How does an antibody grip a surface that is mostly polar? This site on a DUF3221 domain-containing protein from Bacillales is rich in aspartate, glutamate and glutamine, with a few leucines among them. Polar groups are comfortable in water, so a binder has to compensate for the water it displaces.

The target sequence is: MKKLLTLFVAWSFLIAGCGQEQANDLEDQDSTSKQQEGIIVDIRETQDGRSQILVVPNISEEDISNKKEDELLNLAQEKEGAYYGFETSKYKELEVGAHVIVYWDGAQLDSDPPQRGIEKIDVVPK

The starting antibody Fv is: VH: QVQLVQSGAEVKKPGASVKVSCKASGYTFTSALMHWVRQAPGQGLEWMGYIKPHTGKPKYNEKFKGKATMTSDTSASTAYMELSSLRSDDTAVYYCARRYLGPYTLEEYWGQGTTVTVSS VL: DIVMTQSPSTLSASVGDRVTITCKASQSVRTIVAWYQQKPGKAPKLLISDASTLQSGVPSRFSGSGSGTEFTLTISSLQPDDFATYFCQQYLYSPYTFGQGTKLEIK

Modelled complex:
Amino acid sequence: MKKLLTLFVAWSFLIAGCGQEQANDLEDQDSTSKQQEGIIVDIRETQDGRSQILVVPNISEEDISNKKEDELLNLAQEKEGAYYGFETSKYKELEVGAHVIVYWDGAQLDSDPPQRGIEKIDVVPK
Amino acid sequence: QVQLVQSGAEVKKPGASVKVSCKASGYTFTSALMHWVRQAPGQGLEWMGYIKPHTGKPKYNEKFKGKATMTSDTSASTAYMELSSLRSDDTAVYYCARRYLGPYTLEEYWGQGTTVTVSS
Amino acid sequence: DIVMTQSPSTLSASVGDRVTITCKASQSVRTIVAWYQQKPGKAPKLLISDASTLQSGVPSRFSGSGSGTEFTLTISSLQPDDFATYFCQQYLYSPYTFGQGTKLEIK
């Protein structure tokens, strides 16, 4: 029996200390890069005590019905969805199909979909 | 097995353009970003950008914006990088690299490199 | 752009030596740093990701550590096969910059 002892380095985004403000040319504040509203299309536990949700904007719950995992991933890529990581105990009641607003600090790992830490998640009531 | 095979070496004159190809096999082409990295002779590595194969949307290092154009052909599982208005300081080896970032892993496979020589 | 500064630029060592290469980031990149080995005429080979995660197939004499702005690559007992140039890279903030490289010469 092969036991692979994988040493998981806990990967989580910490709140970055805010920087200096050099607001010369205000185009658009970074508000859109810090918030995403969408539907949870997948939930996965990544290691002990940590989870990720895949959130896809501009879809309905019907758009994810009867789709396989690779089709949901394709949808997320097409619609510019993202993975959001958090401590599992902090958000135990999230379900696939839930409508959420995710807040994040602008730091991300550029995969496709990208991976982000969270500041918080709000579930939008029906 | 993941494999990236790049087009062969190119010799160009200043002012010309070149299109380097990177044919991928052994994985779902749209599942990972394709990065481009250059290395001038005797120099270090410079990240140039990536293409998202699924959407065809590139992201460039600002240094190479306007110089490099990154595209992909999903039906051929091939990424391309075109360099325009070549100058002698564009002489380098150009690598493609498939990078997959999982939740706790980074997996990466590199092409063999394409040498582009720009000489008058 | 985040500047990744490696030291030393060139390092001479003997087989069996413990070798340490340092990489400093101009701002915090948390743990999102990779280390590469490159031999002449070859593509870079990923050794370590996330500051300390050893890639499959990389000998256990390689290790990485650090967070924030300072990172190290350590080879605990240098072997002849370890003669190469080593690069760090941060991959948290675009553009994903590499250090300038450390050429490891075996004497």
């Amino acid at each position: 029996m092969k036991k692979l002892l994988t040493l998981f380095v806990a990967w989580s985004f910490l709140i970055a200390g805010c920087g200096q403000e050099q607001a010369n040319d205000l185009e658009d504040q970074d508000s859109t890069s810090k918030q995403q509203e969408g539907i949870i299309v997948d939930i996965r536990e990544t290691q002990d005590g940590r989870s990720q949700i895949l959130v896809v904007p501009n879809i309905s719950e019907e758009d994810i019905s009867n789709k396989k995992e690779d089709e949901l991933l394709n949808l997320a890529q097409e619609k510019e969805g993202a993975y959001y990581g958090f401590e599992t105990s902090k958000y135990k009641e999230l379900e696939v199909g839930a409508h959420v607003i995710v807040y994040w600090d602008g730091a991300q790992l550029d995969s496709d979909p990208p991976q982000r830490g969270i500041e918080k998640i709000d579930v939008v009531p029906k | 097995q993941v494999q990236l095979v790049q087009s062969g070496a190119e010799v160009k004159k200043p002012g010309a353009s070149v299109k380097v190809s990177c044919k991928a096999s052994g994985y779902t082409f749209t599942s990972a970003l394709m990065h481009w990295v250059r290395q001038a002779p005797g120099q270090g590595l410079e990240w140039m950008g990536y293409i998202k194969p699924h959407t065809g949307k590139p992201k460039y290092n600002e240094k190479f914006k306007g110089k490099a154009t990154m595209t992909s052909d999903t039906s051929a599982s091939t990424a391309y990088m075109e360099l325009s208005s070549l100058r002698s300081d564009d002489t380098a080896v150009y690598y493609c690299a498939r990078r997959y970032l999982g939740p706790y892993t980074l997996e990466e496979y590199w092409g063999q490199g394409t040498t582009v020589t720009v000489s008058s | 752009d985040i500047v990744m500064t490696q030291s030393p630029s060139t390092l001479s060592a003997s087989v069996g030596d413990r070798v340490t290469i340092t990489c400093k980031a101009s701002q915090s990149v948390r743990t999102i740093v990779a280390w590469y080995q490159q031999k002449p005429g070859k593509a870079p080979k990923l050794l370590i990701s996330d500051a300390s995660t050893l890639q499959s197939g990389v000998p256990s004499r390689f290790s990485g550590s650090g967070s924030g702005t300072e990172f190290t690559l350590t080879i605990s007992s240098l072997q002849p096969d370890d003669f190469a140039t080593y690069f760090c890279q941060q991959y948290l903030y675009s553009p994903y910059t590499f250090g300038q490289g450390t050429k490891l010469e075996i004497k």

All structures here are modeled, so every effect on binding is a prediction rather than a measurement. Binder residues are marked HC (heavy chain) or LC (light chain), and unmarked residues belong to the target. Numbering runs sequentially along each chain. Each variant is compared with the parent sequence, the best design up to that point.

## Variant 1: HC position 104

The first edit changes HC tyrosine 104 to aspartate in CDR-H3, where the ring rests against the target's Phe8, Thr46 and Gln47. The variant is predicted to behave as an improved binder and becomes the parent sequence.

The aspartate only grazes Leu7, the binder shifts, and some contacts disappear elsewhere. These contacts do not explain the gain.

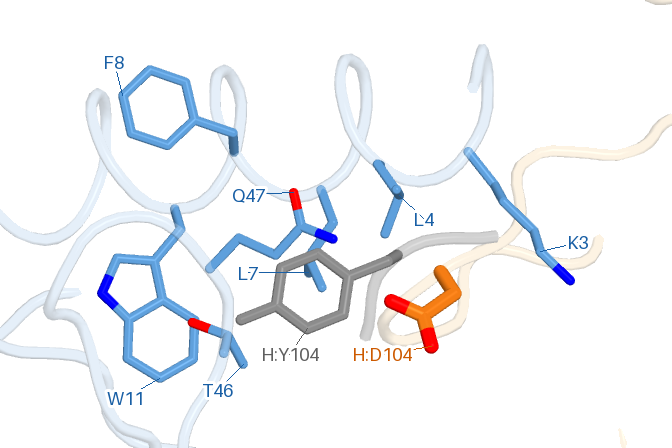
HC tyrosine 104 (gray) to aspartate (orange), with target residues including Leu7, Phe8, Thr46 and Gln47 in blue. Here and below, any dashes link polar atoms that lie close in one sampled model; the text goes by what most predictions agree on, which may be fewer bonds.

## Variant 2: HC position 33

Changing HC leucine 33 to glutamine replaces a CDR-H1 side chain that lies against Asp110 and Ser111. The variant loses predicted affinity and is dropped.

Glutamine hydrogen-bonds to the Asp110 backbone, but the binder moves and HC His54 loses its Asn74 contact and its bond to Gln77. A nonpolar fit may serve this target loop better than another hydrogen bond.

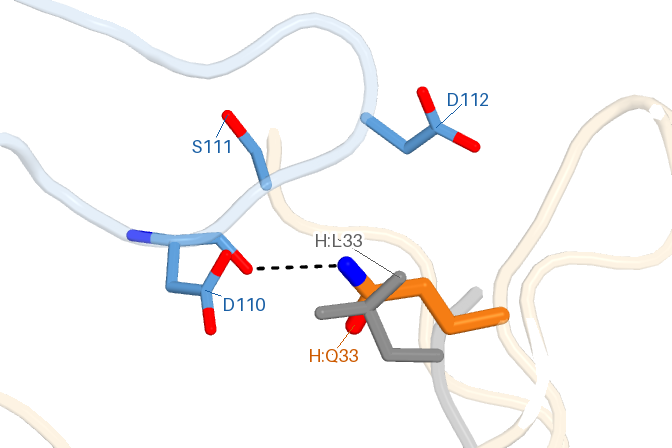
HC leucine 33 to glutamine, beside Asp110, Ser111 and Asp112.

## Variant 3: HC position 106 and LC position 93

HC Leu106 in CDR-H3 has no lasting target contact, and LC Tyr93 in CDR-L3 just brushes Gln22. If we change HC leucine 106 to asparagine and LC tyrosine 93 to histidine, we see looser predicted binding, so the parent sequence stays.

Neither new residue engages the target. The binder shifts, gaining salt bridges from HC Lys52 but losing CDR-H3 contacts with Arg44 and Gln115. Either edit could be responsible.

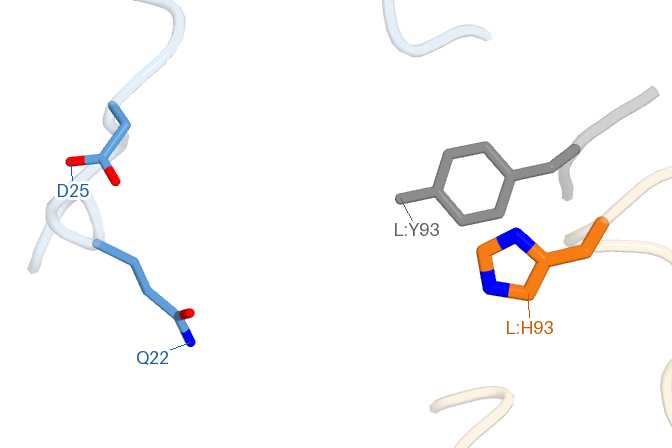
LC tyrosine 93 to histidine, with Gln22 and Asp25.

## Variant 4: HC position 105

Editing HC threonine 105 to glutamine alters a CDR-H3 residue without a regular partner on the target. In the model, this variant behaves much like the parent sequence, which is retained.

Glutamine finds no partner either. A shift brings new contacts with Ser111 and Glu21 elsewhere, to no apparent benefit.

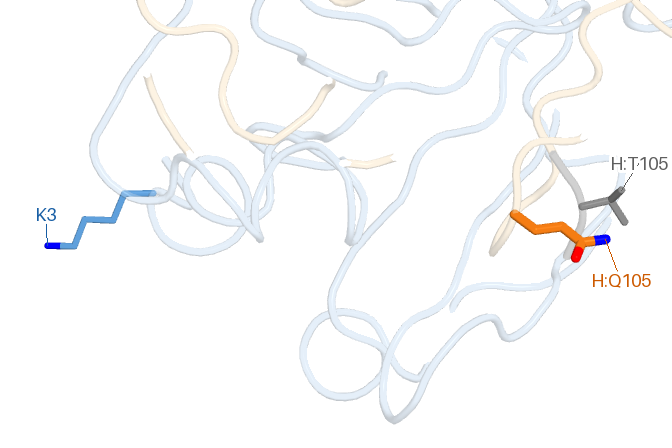
HC threonine 105 to glutamine, with Lys3.

## Variant 5: HC positions 54 and 57

Two CDR-H2 edits come together: HC histidine 54 to tyrosine and HC lysine 57 to arginine. The histidine touches Asn74 and Gln77, hydrogen-bonding to the latter, while the lysine forms a salt bridge with Glu80. The variant gains predicted affinity, and both edits are carried forward.

Tyrosine lies across Asn74, Gln77 and Glu78, arginine preserves the salt bridge, and the HC Thr30 backbone bonds to Gln77. Broader coverage of this target helix may help, though the credit cannot be divided between the edits.

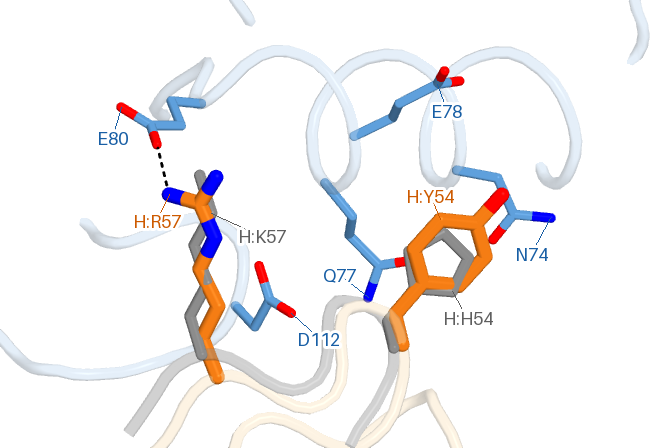
HC histidine 54 to tyrosine and HC lysine 57 to arginine, with Asn74, Gln77, Glu78 and Glu80.

## Variant 6: HC position 33

HC Leu33 still sits against Asp110 and Ser111. If we trim HC leucine 33 to alanine, the model gives looser binding, and the leucine stays.

Alanine no longer reaches the loop, although other binder residues pick up Ser111. Together with the glutamine result, this suggests that the position needs both bulk and nonpolar character.

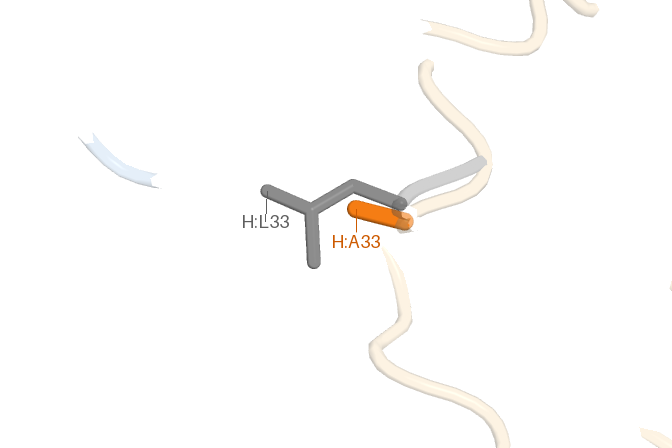
HC leucine 33 to alanine, with the old binder overlaid on the new pose and no target residue near enough to draw.

## Variant 7: HC position 102

Changing HC glycine 102 to asparagine adds a side chain where the CDR-H3 backbone hydrogen-bonds to Gln115. The variant is predicted to be a compromised binder and is set aside.

The bond disappears as the binder shifts, and asparagine offers no replacement. Glycine may allow a backbone shape or close approach that a larger residue hinders.

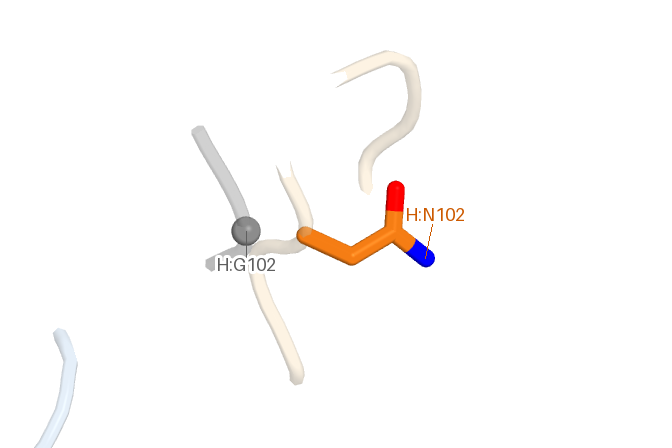
HC glycine 102 to asparagine, with the old binder overlaid on the new pose and no target residue in drawing range.

## Variant 8: HC position 54

The edit of HC tyrosine 54 to lysine puts a positive charge where the ring covers Asn74, Gln77 and Glu78. This variant loses a great deal of predicted affinity and is dropped.

Lysine bonds to Asn74 and touches the other two, but the binder moves, breaking the bonds from HC Thr30 to Gln77 and HC Tyr50 to Asp110. A flexible chain probably seats the helix less well than a flat ring, even with an acid nearby.

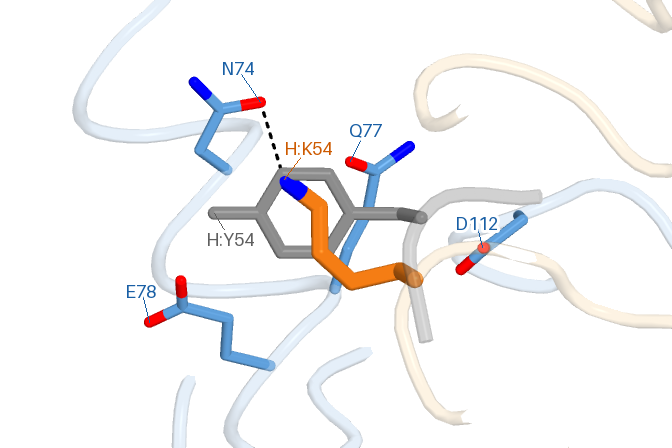
HC tyrosine 54 to lysine, with Asn74, Gln77, Glu78 and Asp112.

## Variant 9: HC position 54 and LC position 30

This variant combines HC tyrosine 54 to arginine with LC arginine 30 to tyrosine. The original tyrosine covers the same helix, while the original arginine, in CDR-L1, forms a salt bridge with Asp105. With both edits in place, we see far looser predicted binding and keep neither.

HC Arg54 retains the helix contacts and hydrogen-bonds to Asn74 and Gln77. LC Tyr30 meets Val9 instead of Asp105, and HC Pro103 leaves Arg44 as the binder shifts. This variant alone cannot tell us which edit costs more.

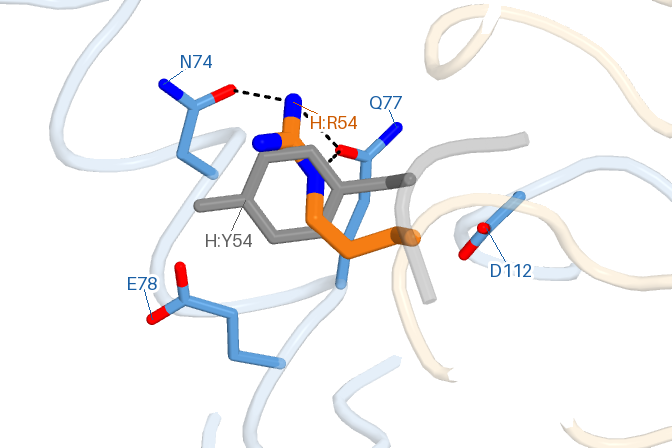
HC tyrosine 54 to arginine, with Asn74, Gln77, Glu78 and Asp112.

## Variant 10: HC position 58

Changing HC proline 58 to threonine alters a CDR-H2 residue that makes no consistent target contact. The variant behaves as an improved binder in the model and becomes the parent sequence.

Threonine also stays off the target. However, neighboring HC Arg57 now bonds to the backbones of Gln77 and Glu78, and HC Leu33 reaches Asp112. Removing proline's rigid ring plausibly lets the loop position its arginine better.

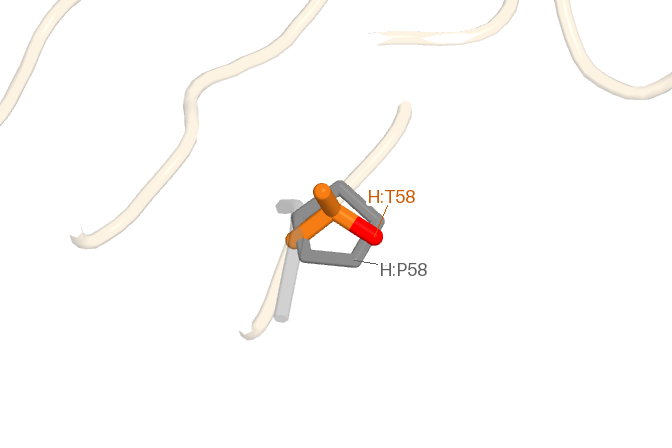
HC proline 58 to threonine, with no target residue close enough to show.

## Variant 11: HC position 29

The edit of HC phenylalanine 29 to tyrosine adds a hydroxyl to a CDR-H1 residue with no stable hold on the target. The variant roughly keeps its predicted affinity and is not adopted.

Tyrosine likewise stays out of the interface. HC Leu33 loses Asp112, apparently at little cost.

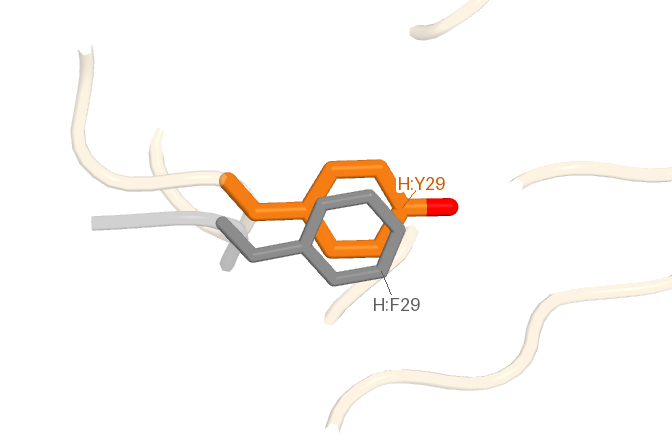
HC phenylalanine 29 to tyrosine, with no target residue near enough to draw.

## Variant 12: HC position 52

HC Lys52 in CDR-H2 rests against Asp112. If we change HC lysine 52 to tyrosine, predicted binding is far looser, and the lysine stays.

The model cannot place this variant reliably, so its contacts are unknown. Losing a positive charge beside an acidic loop could matter, as could crowding by the ring, but both ideas are tentative.

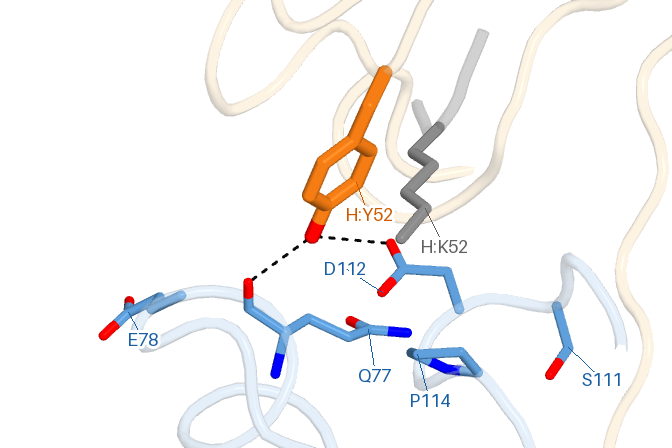
HC lysine 52 to tyrosine, with Gln77, Glu78, Ser111, Asp112 and Pro114.

## Variant 13: LC position 30

Here LC arginine 30 to tyrosine is the only edit. The arginine lies against Leu14 and pairs with Asp105. The variant is modeled as a compromised binder and is not kept.

Tyrosine holds on to Leu14 but cannot form the salt bridge. The binder also shifts, and HC Arg57 loses its bond to Glu78. The cost may come from the missing charge, the movement or both.

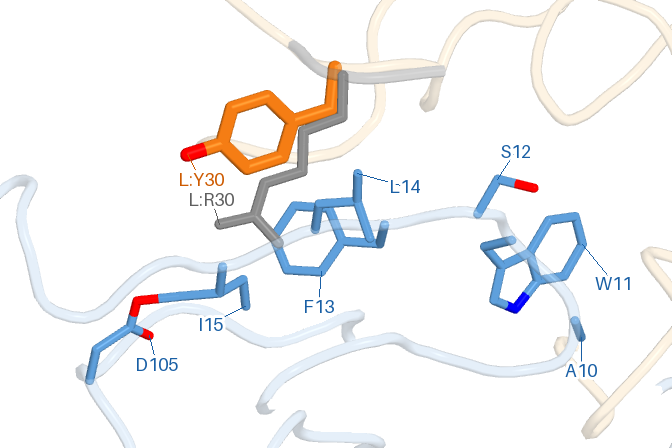
LC arginine 30 to tyrosine, with target residues including Phe13, Leu14 and Asp105.

## Variant 14: LC position 53

Changing LC threonine 53 to isoleucine makes a CDR-L2 residue with no lasting target contact more hydrophobic. The variant keeps about the same predicted affinity, so the parent sequence stands.

In the shifted complex, isoleucine only skims Val9, probably burying too little surface to matter.

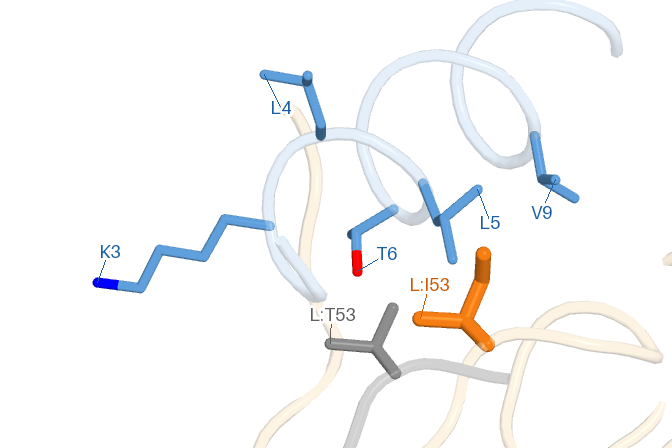
LC threonine 53 to isoleucine, with target residues including Leu5, Thr6 and Val9.

## Variant 15: HC position 105 and LC position 30

HC Thr105 has no regular target partner, while LC Arg30 engages Leu14 and Asp105. If we change HC threonine 105 to isoleucine and LC arginine 30 to glutamine, the computed result is looser binding. Neither edit is kept.

The binder moves, leaving isoleucine grazing Leu7 and glutamine grazing Phe13. Losing the arginine is a plausible cause given variant 13, but the isoleucine may contribute.

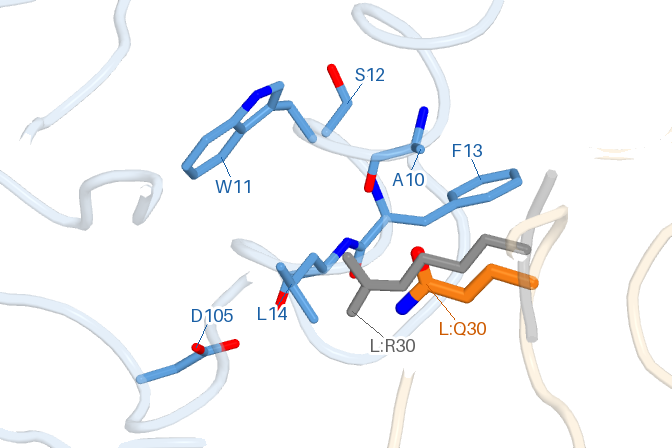
LC arginine 30 to glutamine, with target residues including Phe13, Leu14 and Asp105.

## Variant 16: LC position 31

The edit of LC threonine 31 to aspartate places an acid at a CDR-L1 position that lightly touches Ala10. The variant is predicted to be about equivalent to the parent sequence, which stays.

Aspartate makes no lasting contact, the binder shifts, and LC Arg30 loses its salt bridge to Asp105. That bridge alone therefore may not explain the arginine's value.

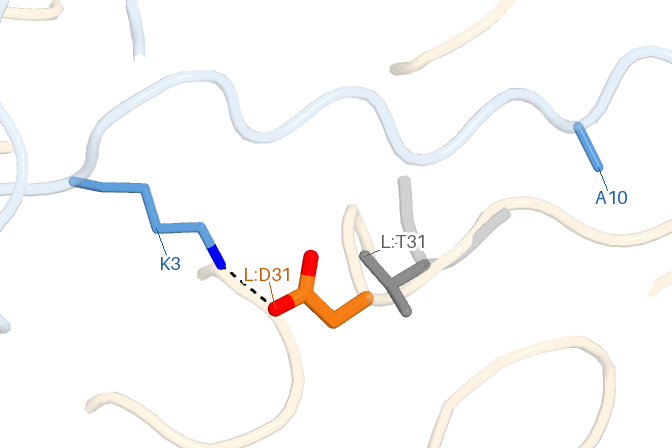
LC threonine 31 to aspartate, with Lys3 and Ala10.

## Variant 17: HC position 54

Now HC tyrosine 54 to arginine is made by itself, replacing the ring over Asn74, Gln77 and Glu78. The variant suffers a large loss of predicted affinity, and tyrosine stays.

Arginine bonds to Gln77 and touches Glu78 but leaves Asn74. As the binder moves, HC Thr30 and HC Arg57 lose their bonds to Gln77, and new contacts there do not compensate. As with lysine, a long cation seems a poor substitute for the ring.

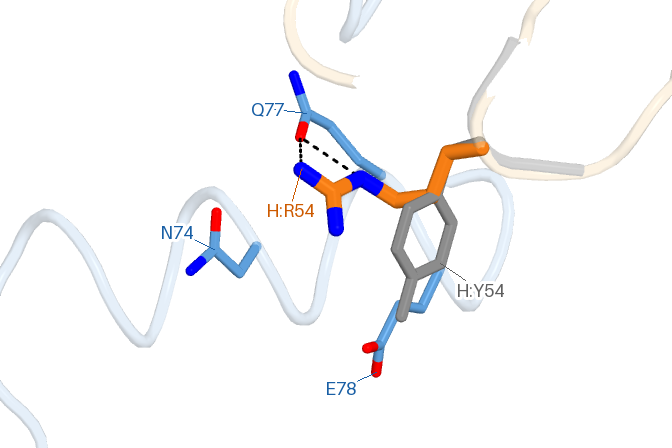
HC tyrosine 54 to arginine, with Asn74, Gln77 and Glu78, and the old binder overlaid on the new pose.

## What this target wants

The best design is variant 10, which is predicted to bind far better than the starting antibody. It carries HC tyrosine 104 to aspartate, HC histidine 54 to tyrosine, HC lysine 57 to arginine and HC proline 58 to threonine.

Its sequence is: VH: QVQLVQSGAEVKKPGASVKVSCKASGYTFTSALMHWVRQAPGQGLEWMGYIKPYTGRTKYNEKFKGKATMTSDTSASTAYMELSSLRSDDTAVYYCARRYLGPDTLEEYWGQGTTVTVSS VL: DIVMTQSPSTLSASVGDRVTITCKASQSVRTIVAWYQQKPGKAPKLLISDASTLQSGVPSRFSGSGSGTEFTLTISSLQPDDFATYFCQQYLYSPYTFGQGTKLEIK

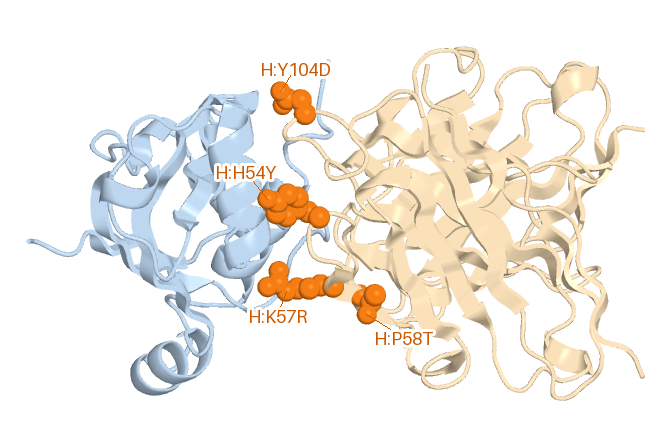
The final complex, with the target in pale blue, the binder in pale orange and the side chains that differ from the start as orange spheres.

Along the target helix bearing Asn74, Gln77 and Glu78, the predictions favor an aromatic ring at HC 54. It works alongside HC Arg57, which pairs with Glu80 and bonds to the helix backbone when threonine replaces proline at HC 58.

At the acidic loop from Asp110 to Asp112, they favor a sizable nonpolar residue at HC 33 and lysine over tyrosine at HC 52. HC Tyr50, HC Lys59 and LC Tyr96 surround Asp110 with hydrogen bonds and a salt bridge, although no edit tests them.

In CDR-H3, the models prefer glycine at HC 102 and aspartate at HC 104, which bonds to the Gln47 backbone in the final complex. On the light chain, they prefer arginine at LC 30, within reach of both Leu14 and Asp105.

The predictions argue against long cations at HC 54, a small or polar residue at HC 33, and added bulk at HC 102. Even on this acidic surface, they favor a new charge or hydrogen bond only where it suits the fit of the surrounding interface.